Researcher: A tyrosine just short of the target's C-terminus stands out at this site, touched by two antibody loops. The target is a ChrR Cupin-like domain-containing protein from Bacillales, possibly just one domain of it, and the binder is an antibody Fv.

Target sequence: MTRPEIEFTHFEEFEAEQIPGSTKGRTQRVISKDEETGDFVRVSEFPPGVDTSEEGVQVHDYWEELYIIEGSVIDLELNKEFTAGMVASRPPGMKHGPWKSPNGCKMFEVVYYK

Starting Fv: VH: QVQLVQSGAEVKKPGSSVKVSCKASGGAFRRRVISWVRQAPGQGLEWMGWINPTIQLTNYAQKFQGRVIITADESSNTAYMELNSLKSEDTAVYYCAKLMHEPGLPARFYNQLALDIWGQGTMVTVSS VL: DIVLTQTPLSLPVSLGDQASISCRSSQSLLYDDGYTYLHWYLQKPGQSPKLLIYKASNRASGVPDRFSGSGSGTDFTLKISRVEAEDLGVYFCSQSIPKYPITFGAGTKLELK

Folding the sequences together gives this model.
């Protein structure tokens, strides 16, 4: 009852859904999820024009590993743009965002509770 | 499964403080956001605040701001709620409860989670 | 604060009856994310509350399908299709819409006639 076997499958075959807690149209496609631990893997998307300034700087209690597949996001606190090919590794409690993504962004993400 | 076991009943005088413990068993606290709710005799439920032990982040209901201190000790898997300057109207059963886990939810949205596992309750009586 | 008004405050039933409990919110519990932040709890005599329904209509794990939640905006209903002895107790609705403190209704006591 943990994670299924998944061979190479195009991520678009997984259903898009709204990211929990997001009001700015961010979506996720959950690829693999461990129902016992809450760990999961997703492809997420900022649609073009997203601005999460109203949400402020975010913090969460999980580890997050990210790879930008395409597009970019701008961290409004750091005033820095991050683009395709860049990675992030966020421990619990790491502050990040808020974000803008004028041209949109897709990310591969691993979320886990250690 | 996770179980929440609370400390025993207490009788307190007005003006004193009480500290109620809530020990998690069957799993580590680091994946648990713990909320505190009280119920005066014959009355409804009143939310007091929560703690996320993993990041030591707290949020207090405005009514209790300045009187309540919620803490957690990850090494003992125990959360604590301390209520100061006790009055007779603070006589109640105090519950700890685990927020329903929603994977990937940022901390600013923890208030919106339901309380899926509750401790057995701790009766605190404040008598003059 | 968001006020939740439950009706009735007491609901006498016979076992096997259908029961319906209402919760009305002082403002909409539908949030911009498309979810409705209304939950239902049952507190059996001498016990702590237990979660029955979350986000208006989702049954918590282990809750029998005779329990159903419905409603939108400000008006919500918990239904029990056939009351059993284990269902007796006080039912509370609760709201947790973002940016407001969590509040609870006053409760509805489901009891035998």
């Amino acid at each position: 009852m943990t994670r299924p076997e998944i061979e190479f499958t195009h991520f678009e075959e997984f259903e898009a859904e709204q990211i929990p807690g997001s009001t700015k149209g961010r979506t996720q496609r959950v690829i693999s999820k461990d129902e016992e631990t809450g760990d999961f893997v997703r492809v997420s998307e900022f649609p073009p024009g997203v601005d999460t300034s109203e949400e402020g700087v975010q913090v969460h209690d999980y580890w997050e590993e990210l790879y930008i597949i395409e597009g970019s996001v701008i961290d409004l606190e750091l005033n820095k743009e991050f683009t395709a090919g860049m990675v992030a590794s966020r421990p619990p409690g790491m502050k990040h965002g808020p974000w803008k993504s004028p041209n949109g962004c897709k990310m591969f993400e691993v979320v886990y509770y250690k | 499964q996770v179980q929440l076991v609370q400390s025993g009943a207490e009788v307190k005088k007005p003006g004193s403080s009480v500290k109620v413990s809530c020990k998690a068993s069957g799993g580590a606290f680091r994946r648990r956001v713990i909320s505190w709710v009280r119920q005066a005799p014959g009355q409804g439920l009143e939310w007091m605040g929560w703690i996320n032990p993993t990041i030591q982040l707290t949020n207090y209901a405005q009514k209790f701001q300045g009187r309540v201190i919620i803490t957690a000790d990850e090494s003992s898997n125990t959360a604590y709620m301390e209520l100061n300057s006790l009055k007779s109207e603070d006589t109640a059963v105090y519950y700890c409860a685990k927020l329903m886990h929603e994977p990937g939810l940022p901390a600013r949205f923890y208030n919106q989670l339901a309380l899926d596992i509750w401790g057995q309750g701790t009766m605190v009586t404040v008598s003059s | 604060d968001i006020v939740l008004t439950q009706t009735p405050l007491s609901l006498p039933v016979s076992l096997g009856d259908q029961a319906s409990i209402s919760c009305r919110s002082s403002q909409s519990l539908l949030y911009d994310d498309g979810y409705t932040y209304l939950h239902w709890y049952l507190q059996k005599p001498g016990q702590s509350p237990k979660l029955l329904i979350y986000k208006a209509s989702n049954r918590a794990s282990g809750v029998p399908d005779r329990f159903s939640g419905s409603g939108s905006g400000t008006d919500f209903t918990l239904k029990i299709s056939r009351v059993e002895a284990e269902d007796l107790g006080v039912y509370f609705c609760s709201q947790s819409i973002p940016k407001y403190p969590i509040t609870f209704g006053a409760g509805t006591k489901l009891e035998l006639k």

Modeller: That is the target's Tyr113, which meets heavy-chain CDR-H1 and CDR-H3 in a site made mostly of loops. Numbering runs sequentially along each chain. Every structure and binding effect here is computed, and none is measured.

Researcher: What does heavy-chain Pro103Arg, in CDR-H3, do?

Modeller: The modelled interface deteriorates. Proline rests against the target's Gly38 and Phe40, whereas the arginine variant cannot be placed reliably. A long, charged side chain probably suits that nonpolar patch less than a compact ring does. Pro103 stays.

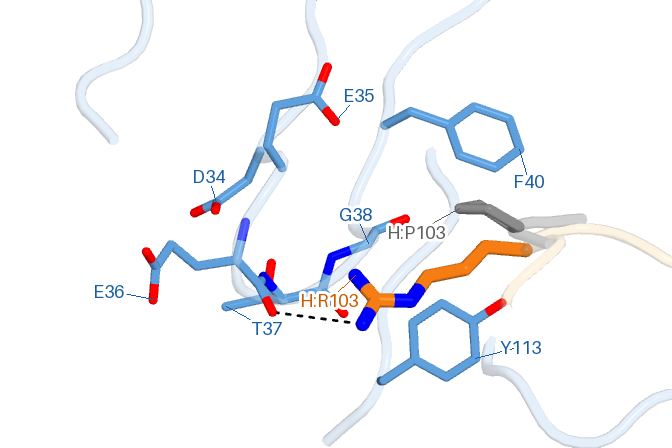
Heavy-chain Pro103Arg, with the old side chain gray, the new one orange and target residues, including Gly38, Phe40 and Tyr113, blue. Dashes in these pictures mark polar contacts in a single prediction; the description keeps to bonds found in a majority of the models.

Researcher: And heavy-chain Tyr110Leu, further along that loop?

Modeller: Its predicted effect is negative. Tyrosine hydrogen-bonds to the target's Asp61, and with leucine the binding geometry becomes uncertain. Leucine has no side-chain donor to offer a carboxylate, which may be the reason. The parent sequence is unchanged.

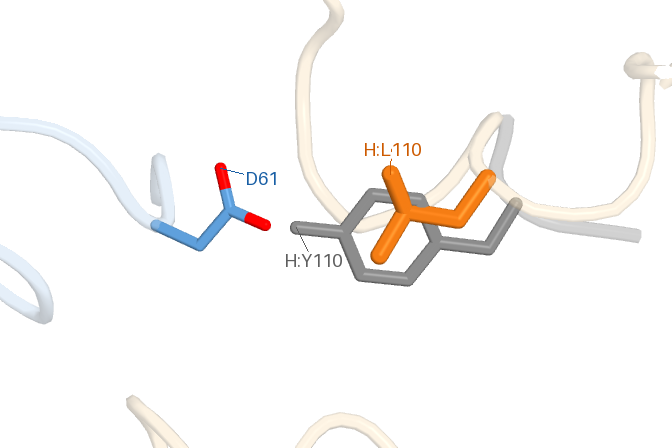
Heavy-chain Tyr110Leu with the target's Asp61.

Researcher: How does heavy-chain His101Phe, also in CDR-H3, fare?

Modeller: The modelled interface improves, and this design becomes the parent sequence. Histidine lies against the target's Tyr113 and hydrogen-bonds to it. Phenylalanine gives up the bond but keeps the contact and also reaches Gly38. Glycine leaves its backbone exposed to a flat ring, so broader nonpolar contact seems to outweigh the lost bond.

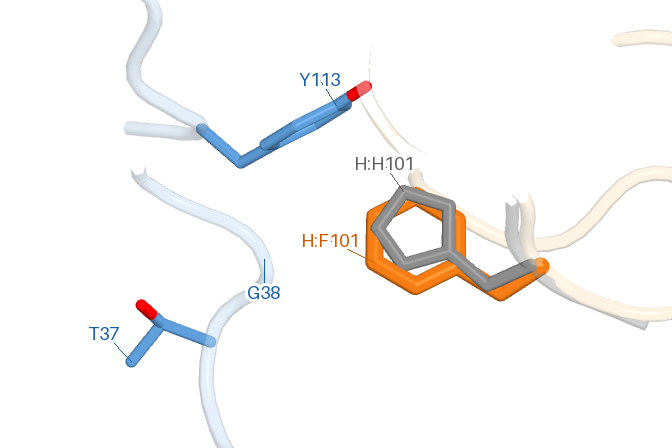
Heavy-chain His101Phe with the target's Thr37, Gly38 and Tyr113.

Researcher: What about its neighbour, with heavy-chain Glu102Ser?

Modeller: The predicted effect is about neutral, so Glu102 stays. Glutamate touches the target's Pro20, while the shorter serine only grazes Tyr113. Apparently neither the charge nor that Pro20 contact contributes much.

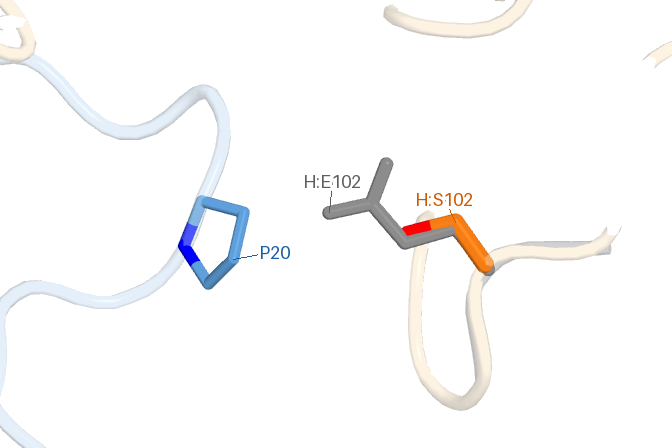
Heavy-chain Glu102Ser with the target's Pro20.

Researcher: What happens with heavy-chain Arg108Ile, in the same loop?

Modeller: Here the predicted effect is positive, and Ile108 enters the parent sequence. Arginine contacts the target's Glu55 and Gln58 and hydrogen-bonds to the Glu55 backbone. Isoleucine touches both without the bond. An acidic neighbour need not call for a positive charge: a less flexible, nonpolar side chain may cover the carbon portions of these residues at lower cost.

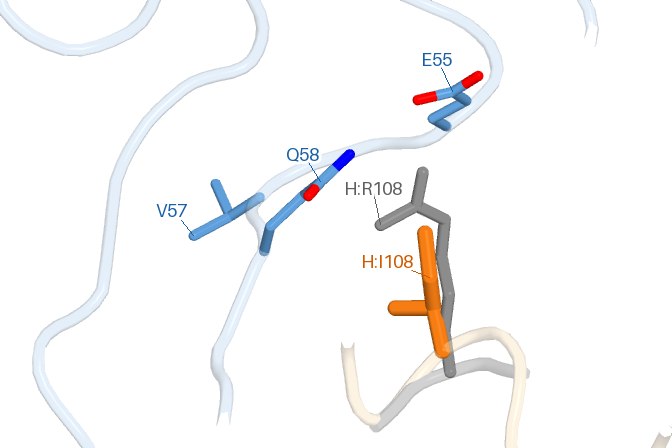
Heavy-chain Arg108Ile with the target's Glu55, Val57 and Gln58.

Researcher: And the same residue one position on, heavy-chain Phe109Ile?

Modeller: With that mutation the modelled interface deteriorates. Phenylalanine spans the target's Gly21 and Glu55. Isoleucine reaches only Gly21, and heavy-chain Ile108 loses Glu55 too. The ring's breadth seems to help bridge two separate stretches of the target. Phe109 is kept.

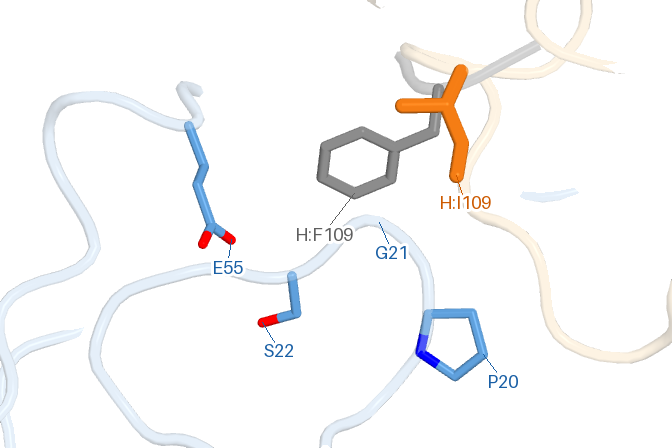
Heavy-chain Phe109Ile with the target's Pro20, Gly21, Ser22 and Glu55.

Researcher: What does heavy-chain Phe101Asp give?

Modeller: A negative predicted effect, so the parent sequence keeps phenylalanine. The ring covers the target's Gly38 and Tyr113, while aspartate makes no lasting contact. Phenylalanine ranks above both histidine and aspartate, suggesting that this spot rewards nonpolar surface more than polar groups.

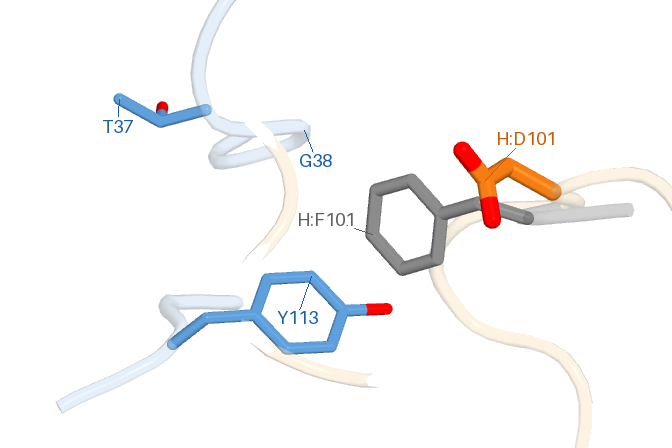
Heavy-chain Phe101Asp with the target's Thr37, Gly38 and Tyr113.

Researcher: How about heavy-chain Tyr110Asn?

Modeller: The modelled interface deteriorates, and the design is set aside. Asparagine can donate hydrogen bonds, yet it only brushes the target's Asp61, to which tyrosine bonds. Heavy-chain Ile108 also loses Glu55 and Gln58, and Phe109 loses Gly21. Tyrosine plausibly provides both reach and support for the neighbouring part of the loop.

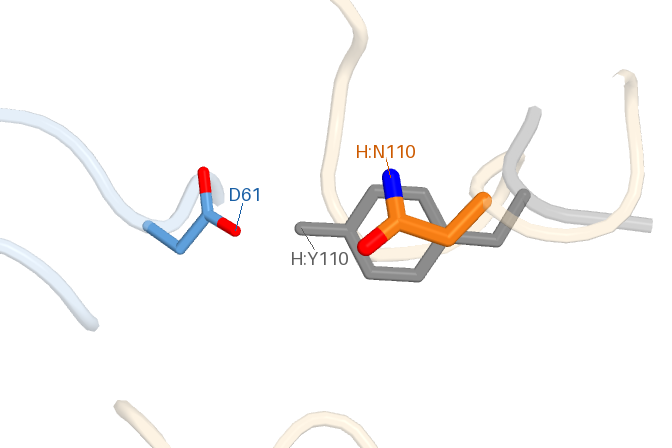
Heavy-chain Tyr110Asn with the target's Asp61.

Researcher: And heavy-chain Tyr110Glu?

Modeller: That predicted effect is negative too, leaving Tyr110 in place. The bond to the target's Asp61 disappears, and glutamate makes only a glancing contact with Gly21. Heavy-chain Ile108 comes away from Glu55, and Phe109 from Gly21. A charged glutamate cannot stand in for a hydroxyl donor, and it may be repelled by Asp61.

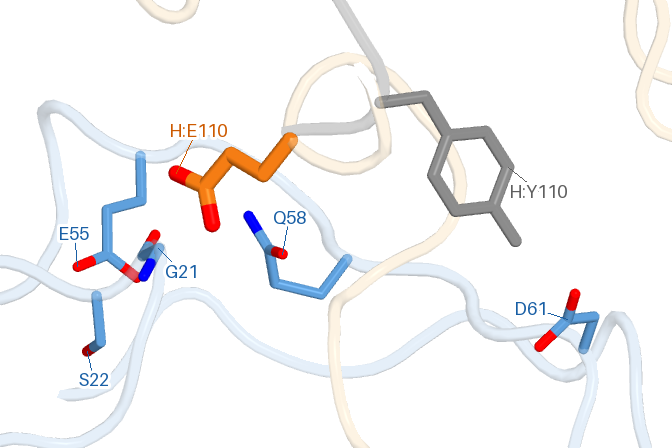
Heavy-chain Tyr110Glu with the target's Gly21, Ser22, Glu55, Gln58 and Asp61.

Researcher: What comes of heavy-chain Phe109Leu?

Modeller: Compared with the parent sequence, the modelled interface deteriorates, so Phe109 remains. Like isoleucine, leucine keeps the target's Gly21 but misses Glu55. Heavy-chain Ile55 also loses Val59, and Ile108 loses Gln58. Two differently branched aliphatic residues fall short, which points to the ring's size and shape rather than hydrophobicity alone.

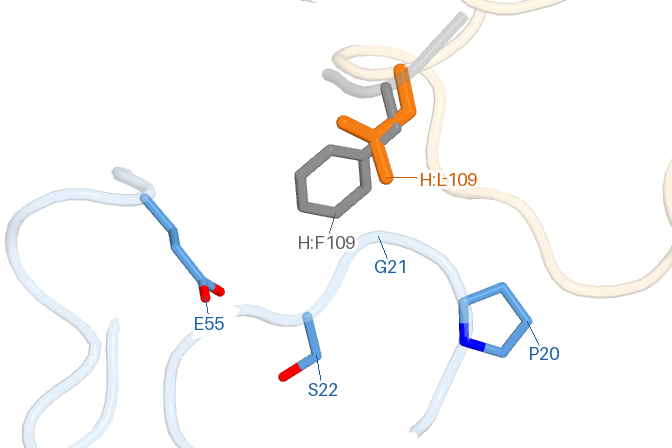
Heavy-chain Phe109Leu with the target's Pro20, Gly21, Ser22 and Glu55.

Researcher: Where does heavy-chain Tyr110Arg land?

Modeller: The predicted effect is strongly negative, and the mutation is dropped. Arginine could in principle pair with the target's Asp61, but tyrosine's hydrogen bond gives way to a complex with no dependable arrangement, so the cause is unclear. Nonpolar, polar, acidic and basic replacements all trail tyrosine, suggesting a need for a hydroxyl held out on a rigid ring.

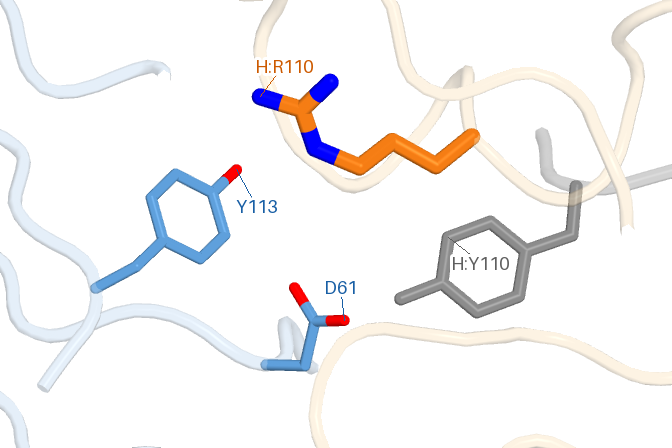
Heavy-chain Tyr110Arg, laid onto the parent sequence's pose, with the target's Asp61 and Tyr113.

Researcher: What about heavy-chain Pro103Leu?

Modeller: The modelled interface deteriorates, and proline is retained. Leucine keeps proline's contacts with the target's Gly38 and Phe40 and adds Lys33. Elsewhere, light-chain Asp33 loses its contact and backbone hydrogen bond with the target's Gly21. Since both leucine and arginine fare worse, proline's compactness or its restraint on the loop backbone may matter more than an extra contact.

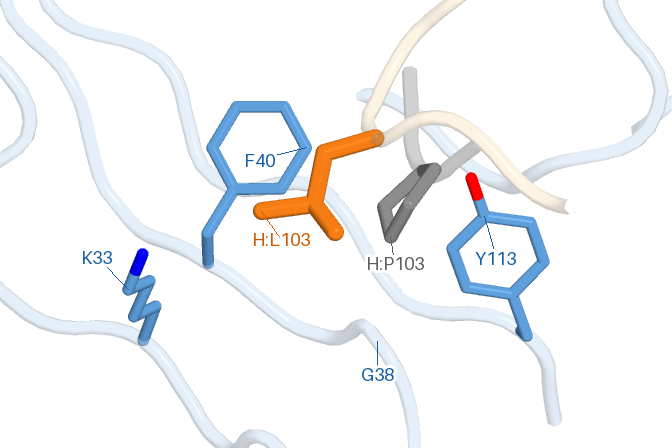
Heavy-chain Pro103Leu with the target's Lys33, Gly38, Phe40 and Tyr113.

Researcher: And heavy-chain Pro106Asp, at another CDR-H3 proline?

Modeller: The predicted effect is positive, and the mutation joins the parent sequence. This proline only skims the target's Gln58, Val59, His60 and Tyr62. Aspartate settles against Gln58, and heavy-chain Phe109 gains Ser22. A polar side chain may suit these largely polar neighbours, or the loop may benefit from more freedom.

There are losses too: heavy-chain Ile108 leaves Gln58, and light-chain Asp33 again loses its hold on Gly21. That makes the light-chain loss an unlikely sole explanation for Pro103Leu.

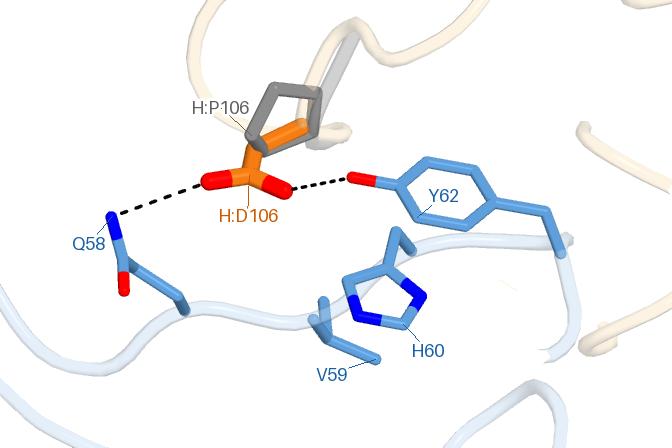
Heavy-chain Pro106Asp with the target's Gln58, Val59, His60 and Tyr62.

Researcher: What does heavy-chain Asn52Asp, in CDR-H2, do?

Modeller: The modelled interface improves, and the mutation is carried forward. Asparagine touches the target's Asp61 and hydrogen-bonds to it. Aspartate keeps the contact but loses the bond and brings two negative charges close together, which is normally unfavorable. Heavy-chain Asp106 meanwhile shifts from Gln58 to His60. That rearrangement might help, but the contacts do not really explain the gain.

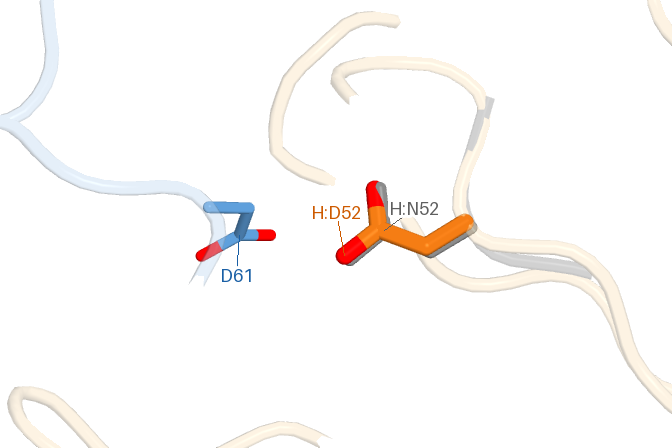
Heavy-chain Asn52Asp with the target's Asp61.

Researcher: Which design is best overall?

Modeller: The one combining heavy-chain Asn52Asp, His101Phe, Pro106Asp and Arg108Ile. It is predicted to be far better than the start, with a confidently modelled interface.

Final Fv: VH: QVQLVQSGAEVKKPGSSVKVSCKASGGAFRRRVISWVRQAPGQGLEWMGWIDPTIQLTNYAQKFQGRVIITADESSNTAYMELNSLKSEDTAVYYCAKLMFEPGLDAIFYNQLALDIWGQGTMVTVSS VL: DIVLTQTPLSLPVSLGDQASISCRSSQSLLYDDGYTYLHWYLQKPGQSPKLLIYKASNRASGVPDRFSGSGSGTDFTLKISRVEAEDLGVYFCSQSIPKYPITFGAGTKLELK

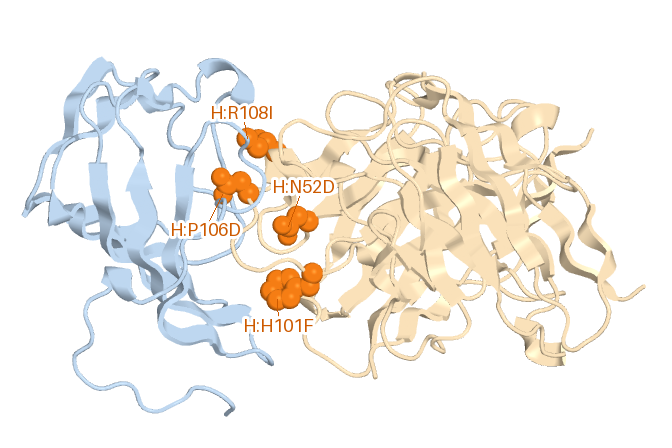
The whole final complex, with the target pale blue, the binder pale orange and side chains that differ from the start as orange spheres.

Researcher: So what does this target want from a binder?

Modeller: The predictions favor an interface carried mainly by heavy-chain CDR-H3. That means a nonpolar ring at 101 against the target's Gly38 and Tyr113, proline at 103 against Gly38 and Phe40, a broad aromatic at 109 spanning Gly21, Ser22 and Glu55, and tyrosine at 110 bonding to Asp61. They also favor isoleucine over arginine at 108, beside Glu55, and aspartate at 106, which in the final design touches His60 and hydrogen-bonds to Tyr62. Position 102 tolerates serine. Aspartate is preferred at heavy-chain 52, though that is no general case for pairing like charges.

Other contacts are present but untested by mutation. The heavy-chain Gly104 backbone bonds to the target's Tyr62 and Tyr113, and the Ala107 backbone to that of Val59. Heavy-chain Thr54 and Ile55 cover Asp61 and Pro92, while light-chain Tyr31, Asp32 and Asp33 meet Thr23.

In the heavy chain, the predictions argue against aspartate at 101, bulkier residues at 103, smaller aliphatic ones at 109, and replacing Tyr110, above all with arginine.